Designing a minibinder for an Alistipes DUF6140 protein

The target is a DUF6140 family protein from Alistipes: MATWIIKTLFDILLPDGTKISKGTGVNIVGNHINPMFTNAGREAVKEAFKRQYGVDIPSHKINSGNMK

The starting design is a 94-residue helical minibinder: SRIERLKRIVRETFGELAEELGGIPSSFAKLLKEAVENSKFQIIDLLDRGENALQAVENMIEIFKKAYHFASKEAKKIVKRLIKALKKLAKELD

Modelled complex:
Amino acid sequence: MATWIIKTLFDILLPDGTKISKGTGVNIVGNHINPMFTNAGREAVKEAFKRQYGVDIPSHKINSGNMK
Amino acid sequence: SRIERLKRIVRETFGELAEELGGIPSSFAKLLKEAVENSKFQIIDLLDRGENALQAVENMIEIFKKAYHFASKEAKKIVKRLIKALKKLAKELD
């Protein structure tokens, strides 16, 4: 088990007008593979943003261009 | 077009590498296979949307370099080829 911090690399503008600032992070508990590598990890990132910030980032924006 | 050529290269190259990883009987190779498939789809989707594919490819190189150290001998060879393909793609996108 490992803990990862995944942060936005840029401002992300959501369809409802909400803006997620560059550098906004979430903590993911997972394995030794970066969560952005797996479907389960990307889903965990999406759910963590929902839980921590109340925002639902579209799945296509949960990618290595927007987050690291 | 240039974008369609790049998408075809990504589909073919990453598809081949993923299939090779699928032939390795280890749980970590299965994770690597999923990672390669995810990278393929992410790159293609970013190219289709006109979004920052270069940033994604650069981040993927960093991530796969770290994953390389946990890979078995057989998987290391495949990850090395993947990293070379990602670097070539980054040059095309830069």

The site on the target is mostly loops. One stretch, from Asn31 to Thr38, mixes polar side chains such as His32 with the nonpolar Ile33, Met36 and Phe37, then enters a helix carrying Asn39 and Arg42. The site also takes in Leu9, Phe10, His60 and the loop from Asn63 to Lys68.

Every structure and binding outcome here comes from computation rather than measurement. Each design is built on the best design so far, and its swaps, always in the binder, are kept only if the prediction improves.

The first design combines Glu34→Asn, Ala35→Ser, Glu51→Leu and Met60→Phe, and shows a predicted loss of affinity compared with the start. The swaps span helix 2, helix 3 and the loop between them. Neither binder can be placed reliably on the target, so contacts cannot explain the difference.

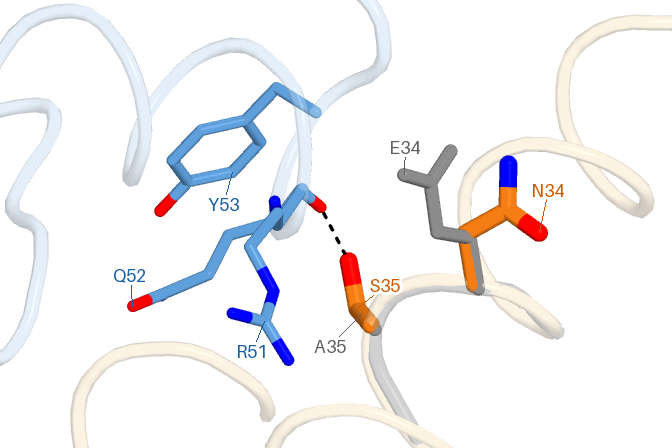
Glu34→Asn and Ala35→Ser near target Arg51, Gln52 and Tyr53, with the old binder laid onto the new pose, old side chains gray, new ones orange and target residues blue. In every panel, a dashed line is a polar contact in that particular model; the text goes by what most predictions agree on, which may be fewer bonds.

Gln42→Thr, in helix 2, is expected to destabilize the complex. Threonine is shorter than glutamine and less comfortable in a helix, but with both poses uncertain, that is only a possible reason.

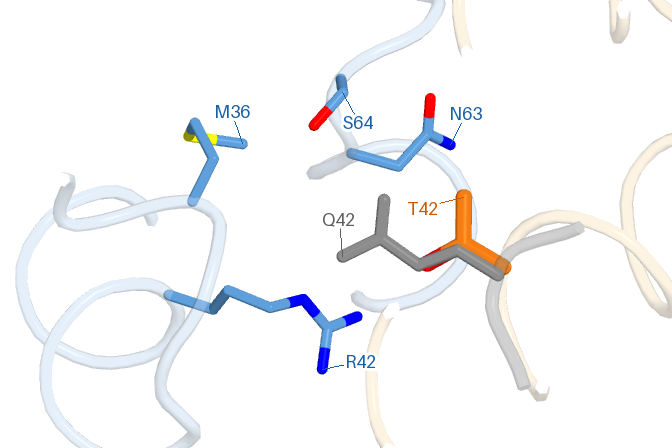
Gln42→Thr with target Met36, Arg42, Asn63 and Ser64.

Against the start, Ile63→Val is predicted to make a better binder. A well-defined pose appears, with Val63 in helix 3 resting against target Asn34 and Phe37. Valine keeps isoleucine's branched, nonpolar character with one carbon fewer, which may let the helix settle closer to the target loop. Val63 is carried forward.

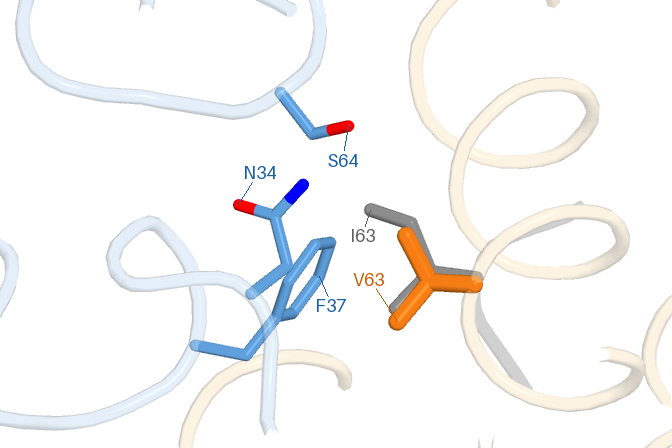
Ile63→Val with target Asn34, Phe37 and Ser64.

Set against this new best, the design with Phe28→Asn and Glu51→Phe has far inferior predicted binding. Binder Phe28 had leaned on target Ile33, while Glu51 only grazed target Lys61 and Asn63. The pose is now uncertain. Losing a nonpolar partner for Ile33 is a plausible cause, though the new ring in the binder's loop could also matter.

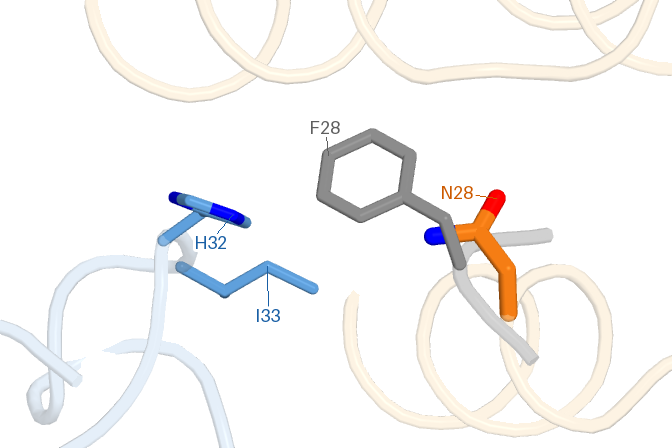
Phe28→Asn with target His32 and Ile33.

Compared with the best design so far, the binder carrying Glu58→Lys, Asn59→Phe, Phe70→Arg and Lys88→Glu shows a computed gain in affinity. In helix 3, Asn59 had hydrogen-bonded to the backbone of target Ser64 and touched Lys68. Phe59 gives up that bond but spreads its ring across target Met36, Phe37, Ser64 and Lys68. Arg70 keeps the old phenylalanine's contact with target His32 and adds a hydrogen bond to it.

Binder positions 58 and 88 make no lasting target contact before or after. Elsewhere, binder Leu31 and Glu34 meet target Asn31 and Asn39 respectively, Gln42 gains a hydrogen bond to target Ser64, and Gln55 leaves target Gly65. No single swap can take the credit, and all four are kept.

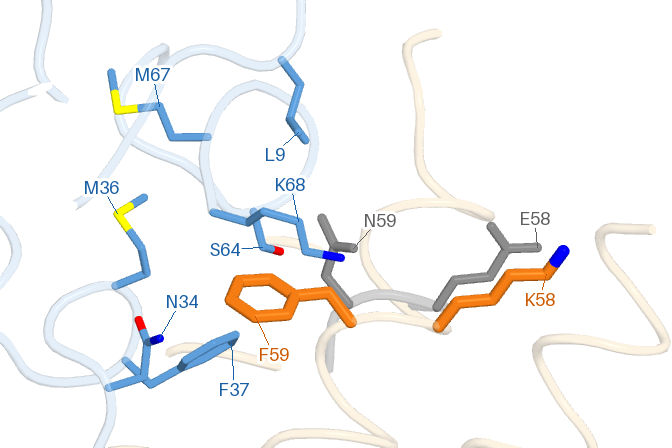
Asn59→Phe and Glu58→Lys with target residues including Met36, Phe37, Ser64 and Lys68.

Together, Glu34→Leu and Met60→Tyr greatly destabilize the modelled complex, leaving no dependable pose. Binder Glu34 had lain against target Thr38 and Asn39, with a hydrogen bond to the Asn39 backbone that leucine's side chain cannot make. Binder Met60 had touched target Phe37, where a rigid tyrosine may fit less easily than flexible methionine.

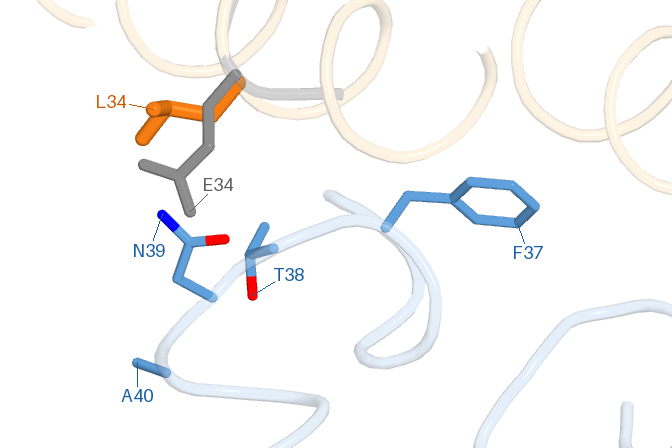
Glu34→Leu, laid onto the earlier design's pose, with target Phe37, Thr38, Asn39 and Ala40.

Arg70→Lys is predicted to leave the design a poorer binder. Arginine both rests on target His32 and hydrogen-bonds to it, whereas lysine hardly reaches it. Since both are positive, arginine's longer reach and flat guanidinium group probably matter more than charge alone.

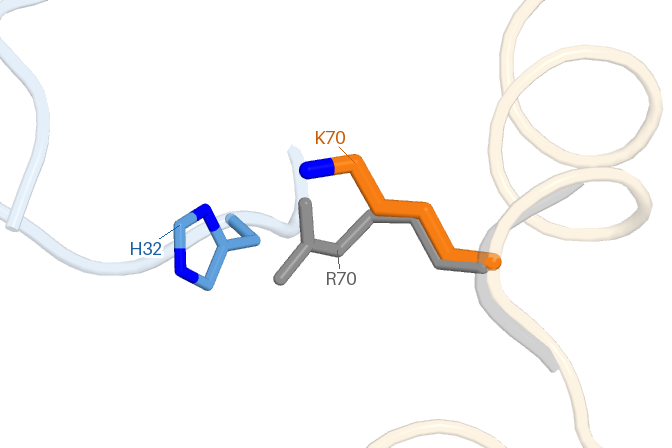
Arg70→Lys with target His32.

The design with Glu34→Tyr, Asn38→Thr, Asp45→Arg and Phe59→Tyr is set against the best so far, and its computed binding is far inferior. Binder Asn38 had touched target Phe37 and, like Glu34, hydrogen-bonded to target Asn39, while Asp45 only brushed target His60. Disturbing those bonds or adding a hydroxyl to the well-packed Phe59 could each hurt, but there is no clear pose to inspect.

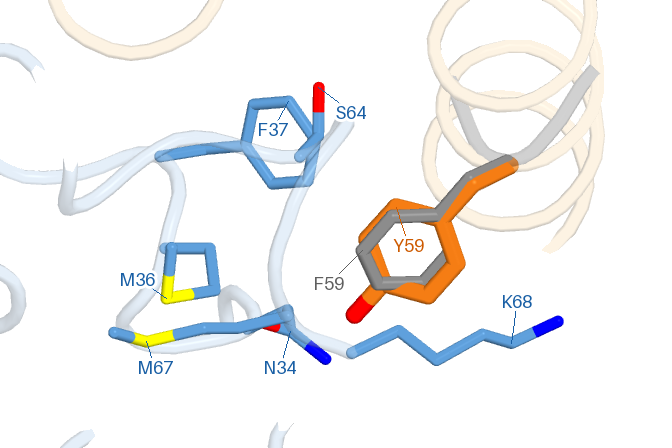
Phe59→Tyr, laid onto the earlier design's pose, with target residues including Met36, Phe37, Ser64 and Lys68.

The binder carrying Leu31→Tyr and Val63→Pro shows a large predicted loss of affinity. Leu31 had sat against target Asn31 and Ile33, and Val63 against target Asn34 and Phe37. Now the binder has no settled position. Proline lacks the backbone hydrogen that a helix relies on and may distort helix 3, while tyrosine may crowd the target loop.

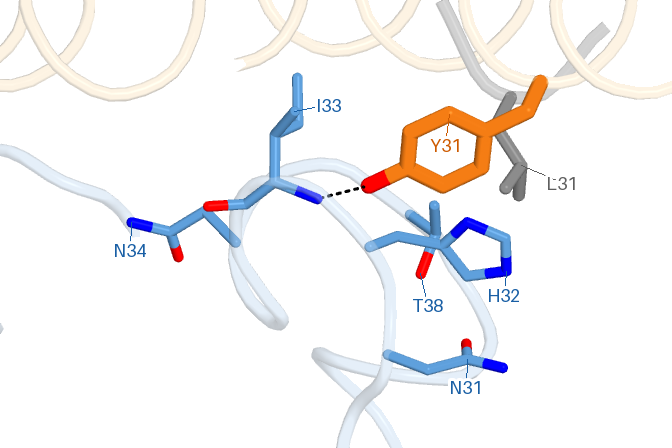
Leu31→Tyr with target residues including Asn31, His32 and Ile33.

The combination of Asn38→Asp, Gln42→Asn, Phe59→Gln and Arg70→Asn is expected to destabilize the complex severely, and its pose is unresolved. Binder Gln42 had hydrogen-bonded to the backbones of target Met36 and Ser64, which the shorter asparagine may not reach. The other swaps alter the partners of target Asn39, Phe37 and His32, so the damage could have several sources.

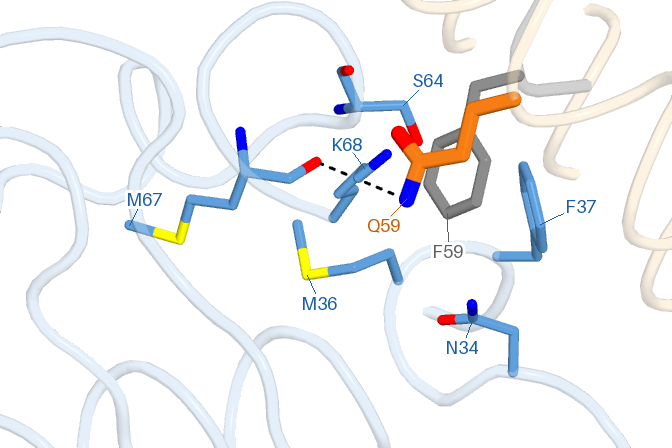
Phe59→Gln with target residues including Met36, Phe37, Ser64 and Lys68.

Against the best design so far, Ala67→Met is predicted to make a much poorer binder. This helix 3 alanine only skims target Ile33, yet with methionine no reliable pose remains. A faint contact may mean there is room only for a small side chain.

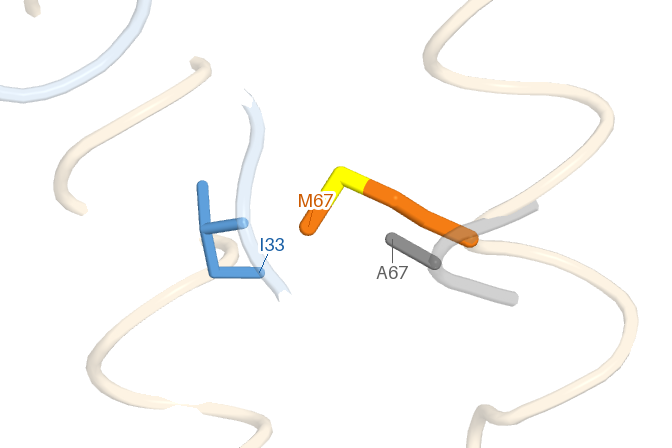
Ala67→Met with target Ile33.

The Gln55→Tyr design has far inferior modelled binding. Gln55, early in helix 3, had rested on target Leu9, and the tyrosine version cannot be placed with confidence. An aromatic ring might seem a natural partner for leucine, but it may be too bulky here.

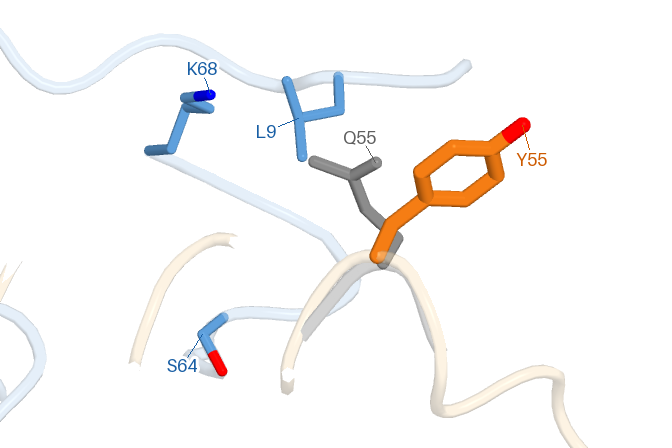
Gln55→Tyr, laid onto the earlier design's pose, with target Leu9, Ser64 and Lys68.

With Leu32→Tyr, Ala35→Met, Gln42→Met and Arg49→Thr, all in helix 2, the binder shows a steep drop in predicted affinity and loses its defined pose. Leu32 had grazed target Ile33 and Ala35 had sat against target Phe37, so larger replacements may crowd them. Methionine also cannot reproduce Gln42's hydrogen bonds, and threonine may fall short of Arg49's partner, target His60.

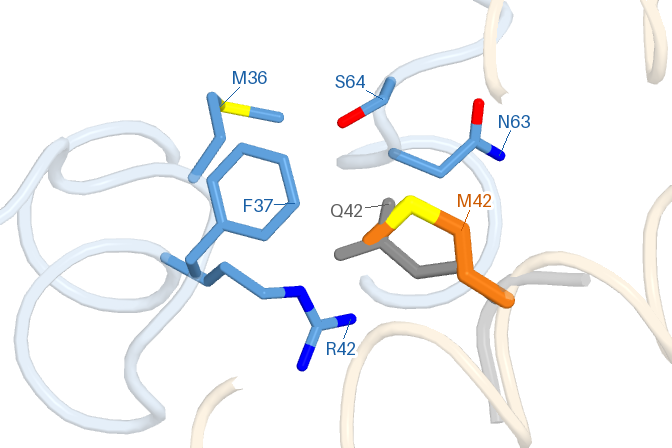
Gln42→Met with target Met36, Phe37, Arg42, Asn63 and Ser64.

On its own, Arg49→Leu strongly destabilizes the computed complex. Arginine lies against target His60, while leucine finds no consistent partner. The distant hydrogen bond from binder Arg70 to target His32 disappears too, suggesting that Arg49 helps hold the whole binder in position.

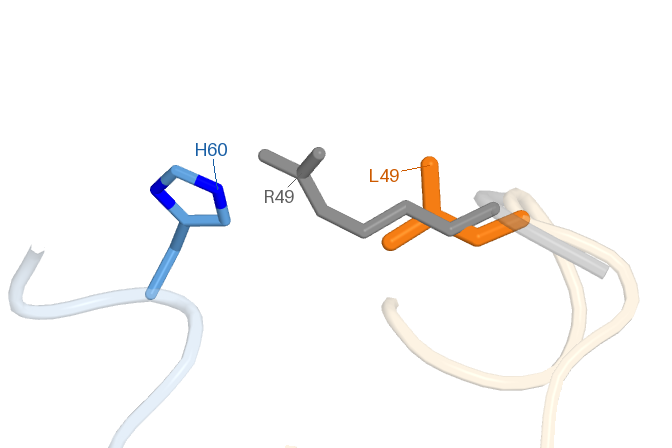
Arg49→Leu with target His60.

Ala56→Tyr is predicted to leave the design a far poorer binder. Ala56, in helix 3, sits directly against target Ser64, and with tyrosine the pose becomes uncertain. A space that suits a methyl group probably cannot take a ring.

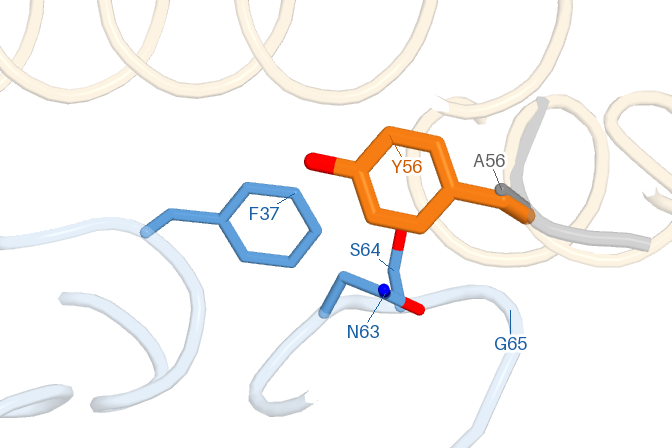
Ala56→Tyr, laid onto the earlier design's pose, with target Phe37, Asn63, Ser64 and Gly65.

Set against the best design so far, the one with Leu32→Val and Phe59→Asn has inferior predicted binding. Either residue at binder position 32 only brushes target Ile33. Asn59 recovers its hydrogen bond to the target's Ser64 backbone and still touches Lys68, but gives up Met36 and Phe37. Binder Gln55 gains contact with target Phe10, while Glu34 loses its packing against target Asn39. The ring seems worth more than the hydrogen bond, although it was not changed alone.

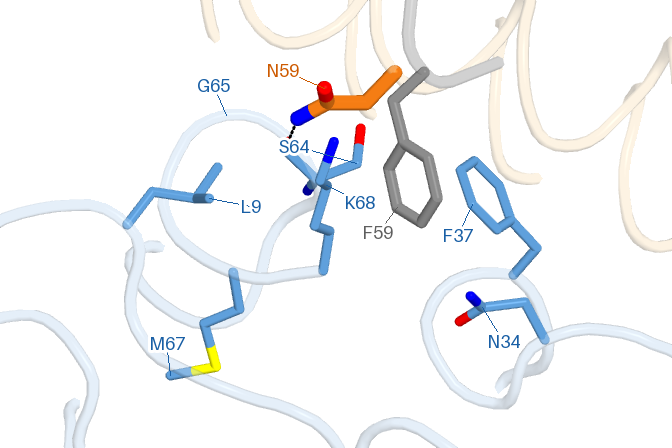
Phe59→Asn with target residues including Phe37, Ser64 and Lys68.

Compared with the best design so far, the binder carrying Phe41→Asn and Ile43→Leu shows a predicted gain in affinity. Neither helix 2 position holds a target contact before or after, so the effect appears indirect, perhaps a shift in how the helices sit. Binder Glu34 gains a further hydrogen bond to target Asn39, Asn52 forms one to target Asn66, and Gln55 returns to target Gly65. Both swaps are kept.

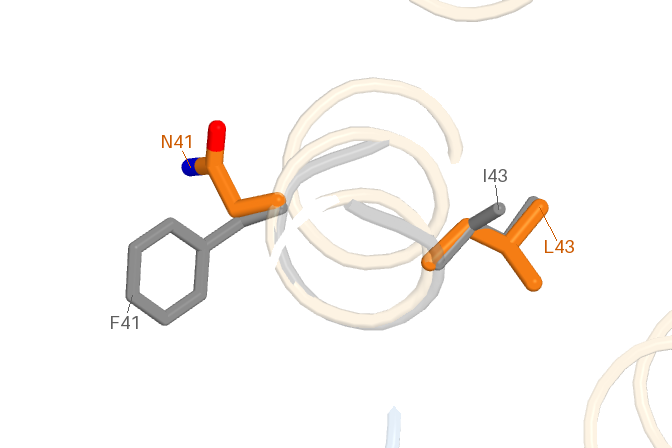
Phe41→Asn and Ile43→Leu, with no target residue close enough to draw.

Together, Asn38→Phe, Asn52→Tyr, Gln55→Tyr and Arg70→Thr greatly destabilize the modelled complex. Phe38 touches target Phe37 and Arg42 but lacks asparagine's hydrogen bonds to Asn39 and Arg42. Thr70 likewise touches target His32 without bonding to it. Neither tyrosine holds on to the target, whereas Asn52 had reached its Phe10, Gly65 and Asn66, and Gln55 its Leu9 and Gly65. Binder Leu32 replaces Leu31 against target Ile33, and Gln42 loses target Met36 and Asn63. The lost hydrogen bonds probably contribute, and these swaps are dropped.

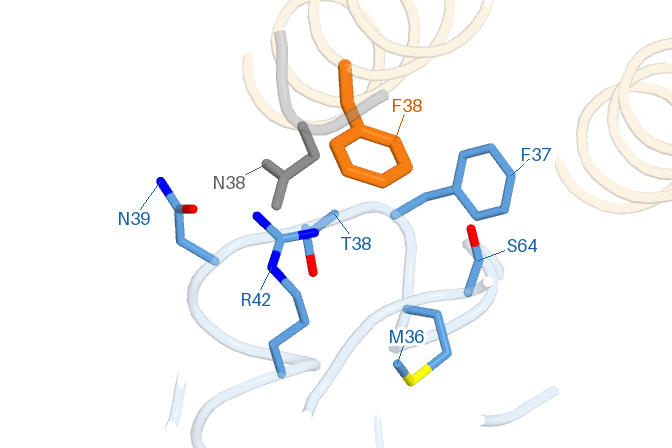
Asn38→Phe with target residues including Phe37, Thr38, Asn39 and Arg42.

The best design overall carries Phe41→Asn, Ile43→Leu, Glu58→Lys, Asn59→Phe, Ile63→Val, Phe70→Arg and Lys88→Glu. It has a confidently modelled interface and is predicted to bind far better than the start.

Its sequence is: SRIERLKRIVRETFGELAEELGGIPSSFAKLLKEAVENSKNQLIDLLDRGENALQAVKFMIEVFKKAYHRASKEAKKIVKRLIKALKELAKELD

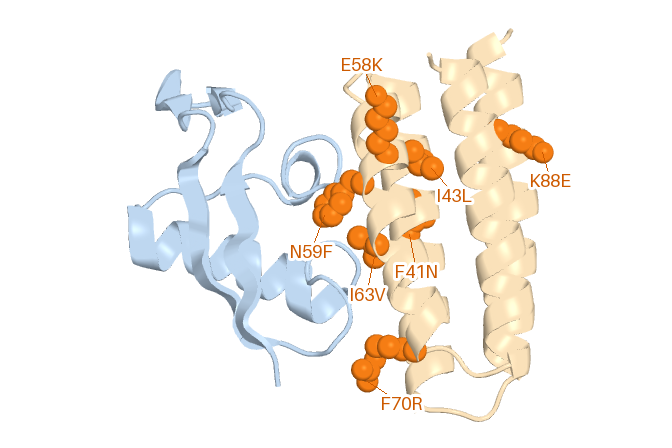
The whole final complex, with the target pale blue, the binder pale orange and side chains that differ from the start as orange spheres.

The predictions favor a nonpolar center around target Phe37, supplied by binder Phe59, Met60 and a compact Val63, with binder Phe28 and Leu31 covering target Ile33. Around it they favor hydrogen-bonding side chains: Glu34 and Asn38 for target Asn39, Gln42 for the target backbone at Met36 and Ser64, and Asn52 for target Asn66. Binder Glu62 adds a salt bridge to target Lys68. Most of these positions were changed only in groups, and Glu62 never, so their individual worth is uncertain.

Single swaps give firmer support to valine at binder position 63 and to arginines at 49 and 70, each facing a target histidine. They also argue against added bulk at binder Gln55, Ala56 and Ala67. More tentatively, the predictions favor keeping proline out of the middle of helix 3 and avoiding large nonpolar or aromatic replacements for the hydrogen-bonding residues around the center.